# Weighing swaps in a minibinder for a phage connector protein

The target is the phage gp6-like head-tail connector protein from an Alphaproteobacteria bacterium.

Target sequence: MAFGDLTTLADVKGWLQTGQAAFPATDDALLARLIAAASQYIQTWLNRRIASADYLEIRDGTGGHRLQFACFPVTAVLSLTIDGQAVPAAAAFNAAGYRFASTQLSVRGYRFNRGAQNVVIAYTAGYPTTPPEVVQACIELVSLRYRERTRIGEVSRSLGGAETVAYAQKDMSDAIKTLLQQYRLVAPIAAIQQAPAVSTTDLMIISGVL

Starting binder sequence: MDFADVLVEYPGGVSEEERREALAFVRELIKQPSEEEITELVRRKYEVLEPKPYDYIIRSRKTGNILRIEMPERN

The structures and the effects of every swap are computed predictions, not measurements.

## 1. A4->Y

Binder A4 lies in a loop just before the first strand. The starting design cannot be placed reliably on the target, so its contacts are unknown. If the A4->Y design were built, would it bind better than the start?

Most likely yes, by a large predicted margin. Y4 rests against target Y55 and C71, and its broad ring probably gives this binder a foothold that a methyl group cannot. The swap is carried forward.

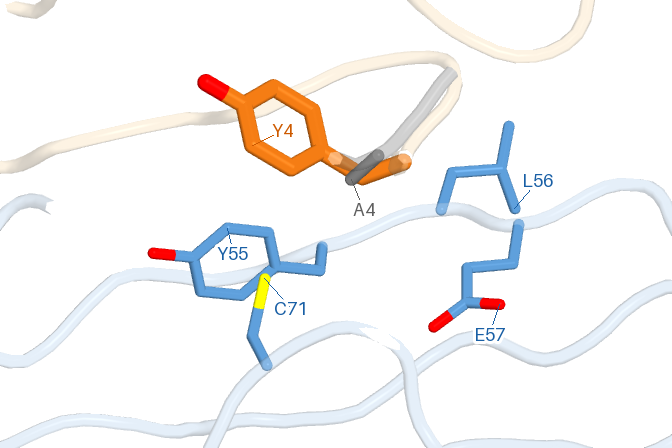
A4->Y beside target Y55 and C71, with the old side chain gray, the new one orange and target residues blue. Each close-up shows one of several predicted models, with close polar atoms joined by dashes; the text goes by what most predictions agree on, which may be fewer bonds.

## 2. L7->Y

Binder L7, in the first strand, lies against target A53 and Y55. How does L7->Y change affinity?

It is predicted to lower it sharply, so leucine stays. Y7 touches target Y55 but not A53, and the binder shifts. Binder Y4 leaves target Y55, and binder D5 loses its backbone hydrogen bond to target L56. The rigid ring seems to fit poorly and pull the strand out of line.

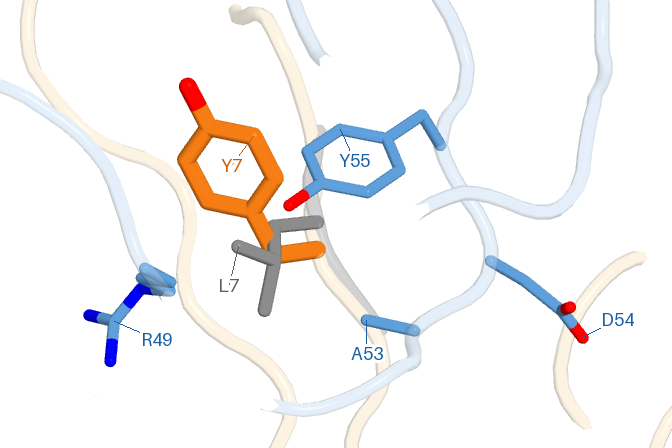
L7->Y with target R49, A53, D54 and Y55.

## 3. M1->V + V6->R

Binder M1, at the tip of the chain, touches target A187. Binder V6, in the first strand, sits against target L56 and shares a backbone hydrogen bond with it. Is M1->V + V6->R neutral for binding?

No, it is predicted to be very harmful, and the pair is dropped. The binder no longer settles into a reliable position. A long, charged arginine beside a nonpolar leucine is a plausible cause, but the two swaps are not tested separately.

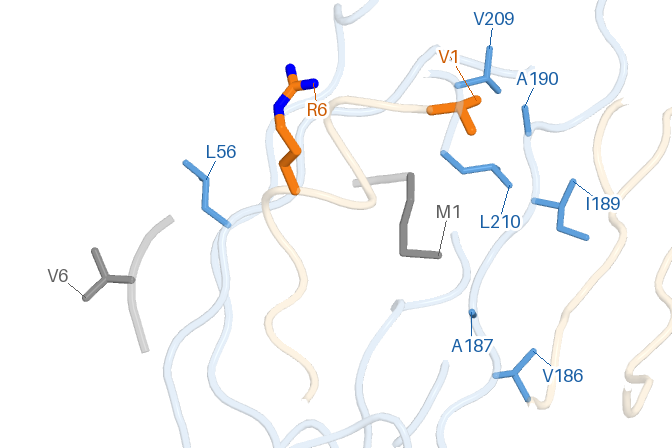
M1->V + V6->R with target residues including L56, V186 and A187.

## 4. V26->R

Binder V26, in the first helix, only grazes target L56. Would a V26->R design outdo the best design so far?

Probably not; it is expected to fall far short, and valine is kept. The binder takes a different position, with R26 against target A190. The original arrangement may have no room for a large, charged group, however little the valine touches.

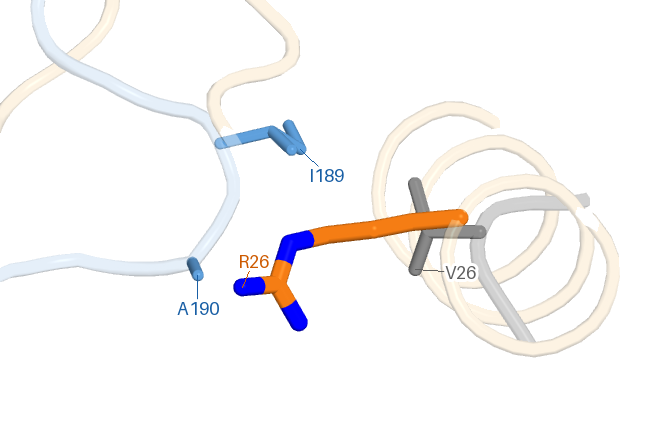
V26->R near target I189 and A190, with the old binder laid onto the new pose.

## 5. L7->R

The binder's first strand still has L7 against target A53 and Y55. What does L7->R do to affinity?

It is predicted to raise it, making this the best design so far. R7 keeps both contacts and adds hydrogen bonds to target Y55 and the backbone of target A51. It also lies along target R49, while binder I66 meets target F3. Arginine's hydrocarbon stem probably stands in for leucine, and the bonds at its tip appear to outweigh the nearby like charge.

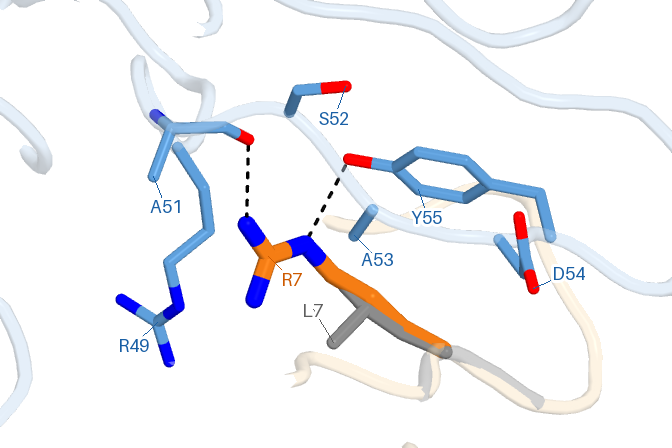
L7->R among target R49, A51, A53 and Y55, with the old binder laid onto the new pose.

## 6. R7->W

Binder R7 now touches target R49, A53 and Y55 and hydrogen-bonds to target A51 and Y55. Is R7->W a neutral change?

No, predicted binding is far weaker, so arginine stays. W7 touches the same three residues but makes neither hydrogen bond. Since tyrosine also does much worse than leucine, the site seems both to reward arginine's polar tip and to resist bulky rings.

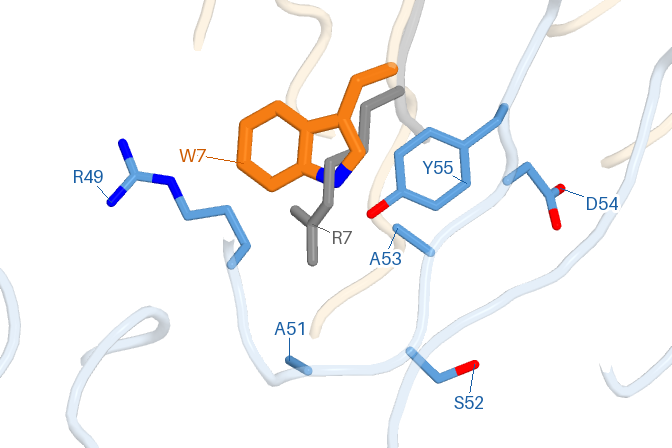
R7->W with target R49, A51, A53 and Y55.

## 7. V6->F + R19->L

Binder V6 pairs with target L56. Binder R19, in the first helix, forms a salt bridge with target D54, hydrogen-bonds to target T124 and touches target L78. Once built, would V6->F + R19->L beat the best design so far?

Probably not; it is predicted to trail badly and is set aside. The binder docks differently, with the F6 backbone bonded to target I58 and L19 against target L56 and A122. Either the lost salt bridge or the added bulk on the strand could drive the move.

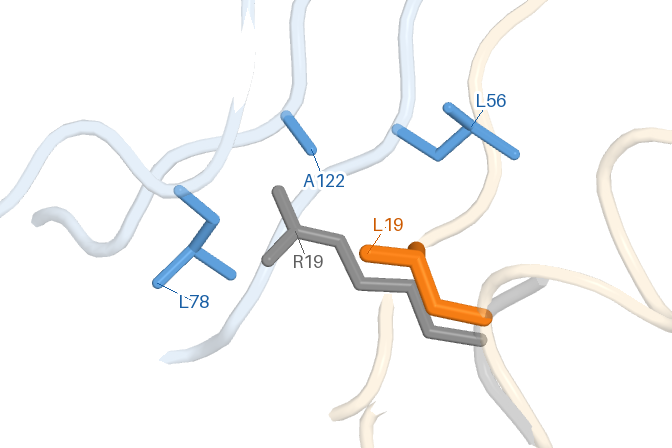
R19->L near target L56, L78 and A122, with the old binder laid onto the new pose.

## 8. D5->W + Y10->K

In the binder's first strand, D5 hydrogen-bonds to the backbones of target L56 and I58 and rests on the latter. Binder Y10 touches and hydrogen-bonds to target D54. How does D5->W + Y10->K affect affinity?

It is expected to lower it, and neither swap is kept. Neither new residue holds a steady contact, even though lysine could in principle pair with an aspartate. The binder shifts, and its V6 and I30 no longer pack against target L56. A loosened strand is a likely explanation, with each swap's share unknown.

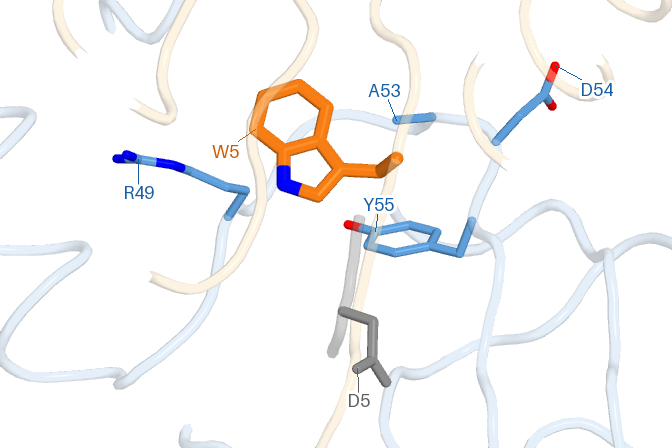
D5->W near target R49, A53, D54 and Y55, with the old binder laid onto the new pose.

## 9. N75->R

Binder N75 ends the chain in a loop and has no lasting contact with the target. Is N75->R neutral as far as binding goes?

Yes, predicted binding is about the same, and the swap is not adopted. R75 finds no steady partner either, which probably explains why the added charge matters so little.

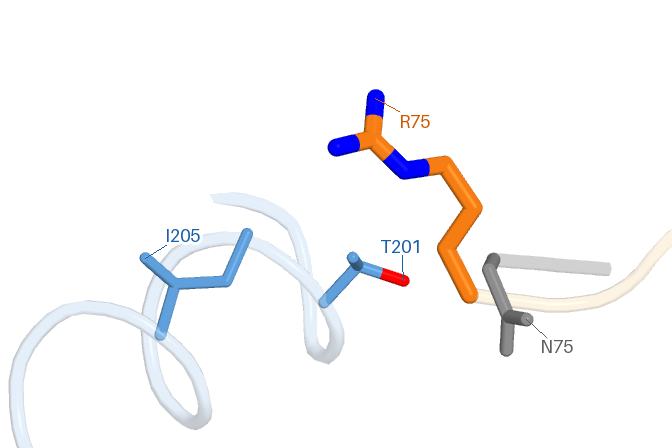
N75->R with target T201 and I205, with the old binder laid onto the new pose.

## 10. Y4->A + P11->Q

These binder residues occupy the loops flanking the first strand, Y4 against target Y55 and P11 against target F3. Would a design with Y4->A + P11->Q bind better than the best design so far?

Most likely yes; predicted binding improves, and both swaps are carried forward. A4 still touches target Y55, while Q11 stays on target F3 and adds a hydrogen bond to the backbone of target M1. The binder's own M1 settles against target Q43, R48 and R49, and binder Y10 loses its hold on target D54.

Glutamine can donate hydrogen bonds where proline cannot, which may help, although neither swap is isolated. The ring at binder position 4 now looks dispensable, perhaps because binder R7 secures the strand.

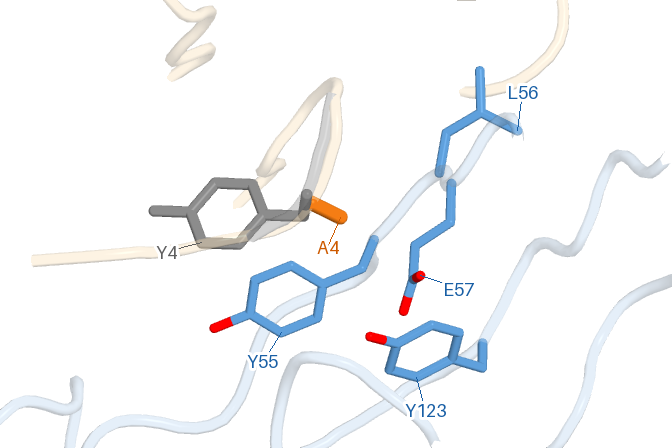
Y4->A with target Y55, L56, E57 and Y123.

## 11. D5->K

Binder D5 still bonds to the backbones of target L56 and I58 from the first strand. How does D5->K change affinity?

Predicted affinity is roughly unchanged, so aspartate stays. K5 gives up those bonds and lies against target Y55, E57 and C71. Binder A4 gains a backbone bond to target I58, while binder M1 leaves target Q43, R48 and R49. The gains and losses may cancel.

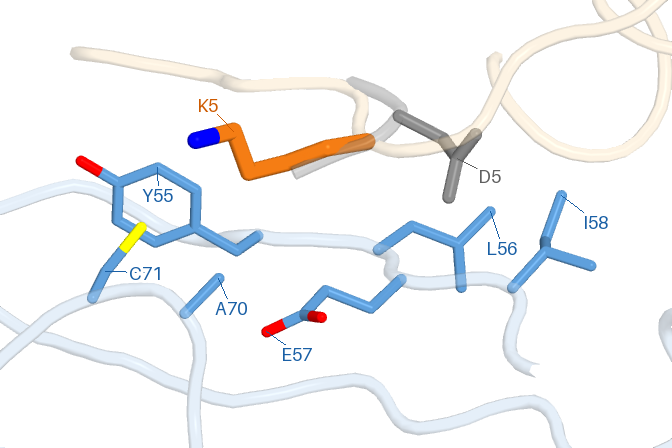
D5->K among target Y55, L56, E57, I58 and C71.

## 12. A4->S + V6->A

Binder A4 touches target Y55 from its loop, and binder V6 meets target L56 through both backbone and side chain. Is A4->S + V6->A a neutral change?

Yes, the designs are predicted to be about even, and the earlier one is retained. S4 only brushes target L56, E57 and I58, but A6 preserves the backbone bond to target L56. That bond may matter more than valine's side-chain contact.

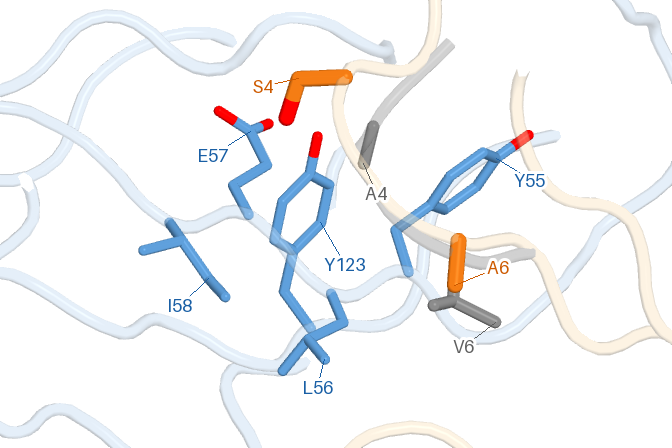
A4->S + V6->A with target Y55, L56, E57 and I58.

## 13. R19->N

From the first helix, binder R19 makes a salt bridge with target D54 and a hydrogen bond to target T124. If built, would R19->N surpass the best design so far?

Probably not; predicted binding is far worse, and arginine is kept. No reliable bound arrangement emerges. Asparagine is uncharged and probably too short to reach those partners, so this single swap points to binder R19 as an anchor.

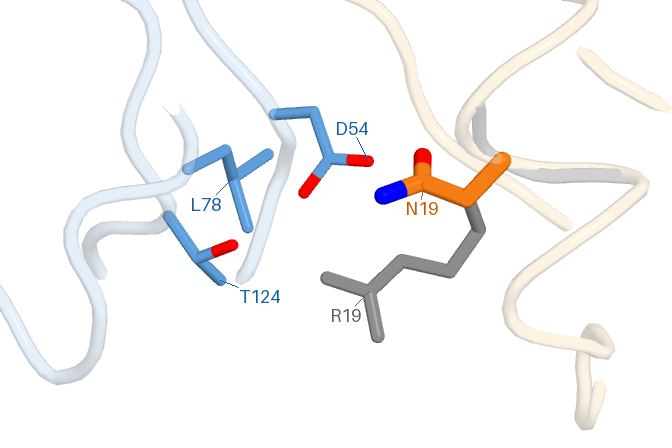
R19->N near target D54, L78 and T124, with the variant laid onto the earlier design's pose.

## 14. E73->L

Binder E73 sits in the closing loop with no steady partner on the target. What does E73->L do to affinity?

It is expected to leave it about the same, and the swap is not kept. L73 also stays free, so its nonpolar surface presumably has nothing to cover. Some distant contacts change, including the loss of binder M1's hold on target Q43, R48 and R49, with no clear net effect.

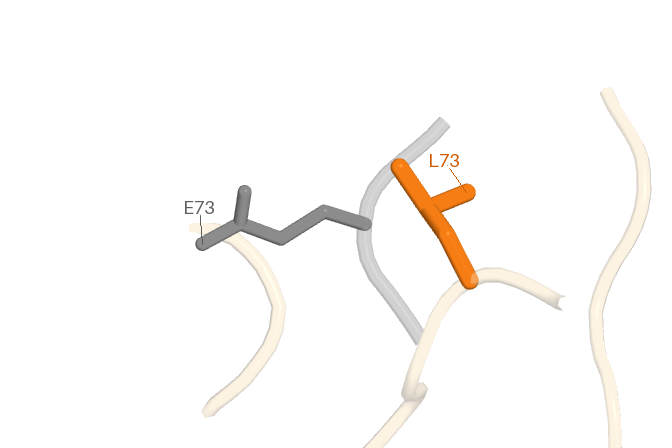
E73->L with the old binder laid onto the new pose and no target residue close enough to draw.

## 15. D2->N

Binder D2, in the opening loop, makes no persistent contact with the target. Is D2->N neutral for binding?

Yes, it is predicted to be, and aspartate remains. N2 hydrogen-bonds to the backbone of target A70 and touches target L185, but binder Q11 loses its bond to target M1. One change may offset the other.

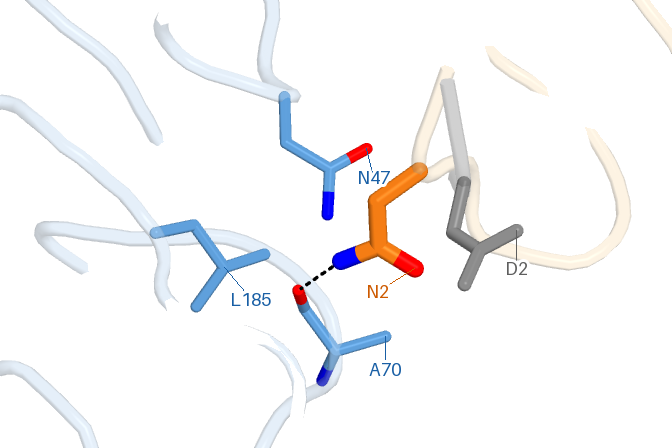
D2->N with target N47, A70 and L185.

## 16. Q11->F + E70->Y

Binder loop residue Q11 bonds to the backbone of target M1 and touches target F3. Binder E70, in the fourth strand, forms a salt bridge with target R49. Would Q11->F + E70->Y beat the best design so far?

Probably not; it is predicted to fall far behind and is dropped. F11 rests on target M1 and F3 without the hydrogen bond, and Y70 has no steady contact. The binder shifts, and its E9 pairs with target R49 instead. Losing either original polar contact could explain the decline.

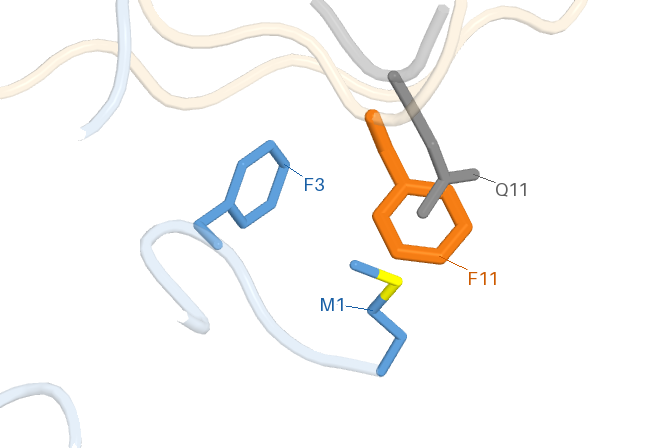
Q11->F with target M1 and F3.

## 17. Y10->H + E70->L

Binder Y10, in the first strand, now only skims target F3 and D54, while binder E70 pairs with target R49. How does Y10->H + E70->L change affinity?

It is predicted to lower it, so neither swap is kept. H10 skims the same residues, L70 has no lasting contact, and the binder shifts. The lost salt bridge is the likelier cause, since both designs lacking binder E70 fare worse, but that position is never changed alone.

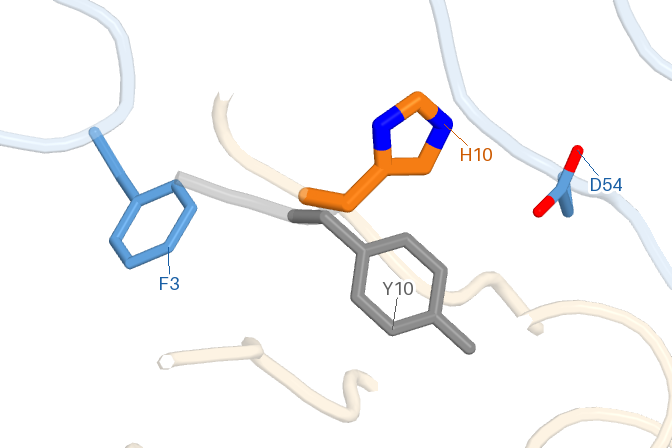
Y10->H near target F3 and D54, with the old binder laid onto the new pose.

## The overall best design

Design 10 comes out on top, with far better predicted binding than the start. Because binder position 4 returns to alanine, it differs from the start only by L7->R + P11->Q.

Final sequence: MDFADVRVEYQGGVSEEERREALAFVRELIKQPSEEEITELVRRKYEVLEPKPYDYIIRSRKTGNILRIEMPERN

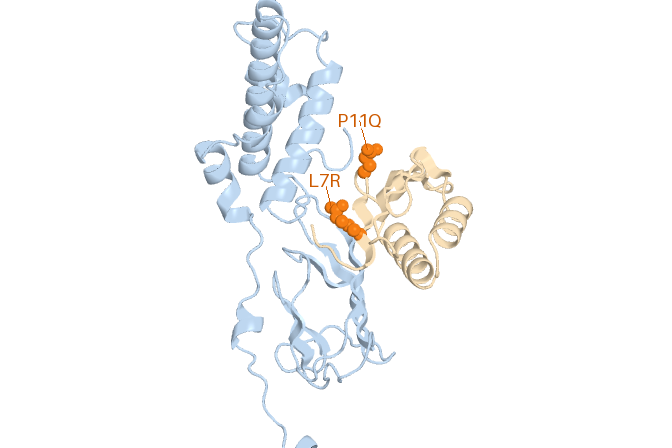
The final complex, with the target pale blue, the binder pale orange and the side chains changed by L7->R + P11->Q as orange spheres.

## What this target wants from a binder

The predictions favor a binder strand whose positions 5, 6 and 8 pair backbone to backbone with target L56 and D54, supported by two arginines. Binder R7 lies across target A53 and Y55 and hydrogen-bonds to target A51 and Y55, while binder R19 reaches target D54 and T124.

Less certainly, because the evidence comes from paired swaps, they favor an acidic residue at binder position 70 facing target R49, a hydrogen-bonding side chain such as glutamine at position 11 beside target M1 and F3, and a small nonpolar residue at position 6. With the rest in place, binder positions 2, 4, 5, 73 and 75 tolerate some change.

The predictions argue against bulky rings at binder position 7, a shorter, uncharged residue at 19 and arginine at 26. Large side chains at position 6 and the loss of the charge at 70 are probably best avoided too.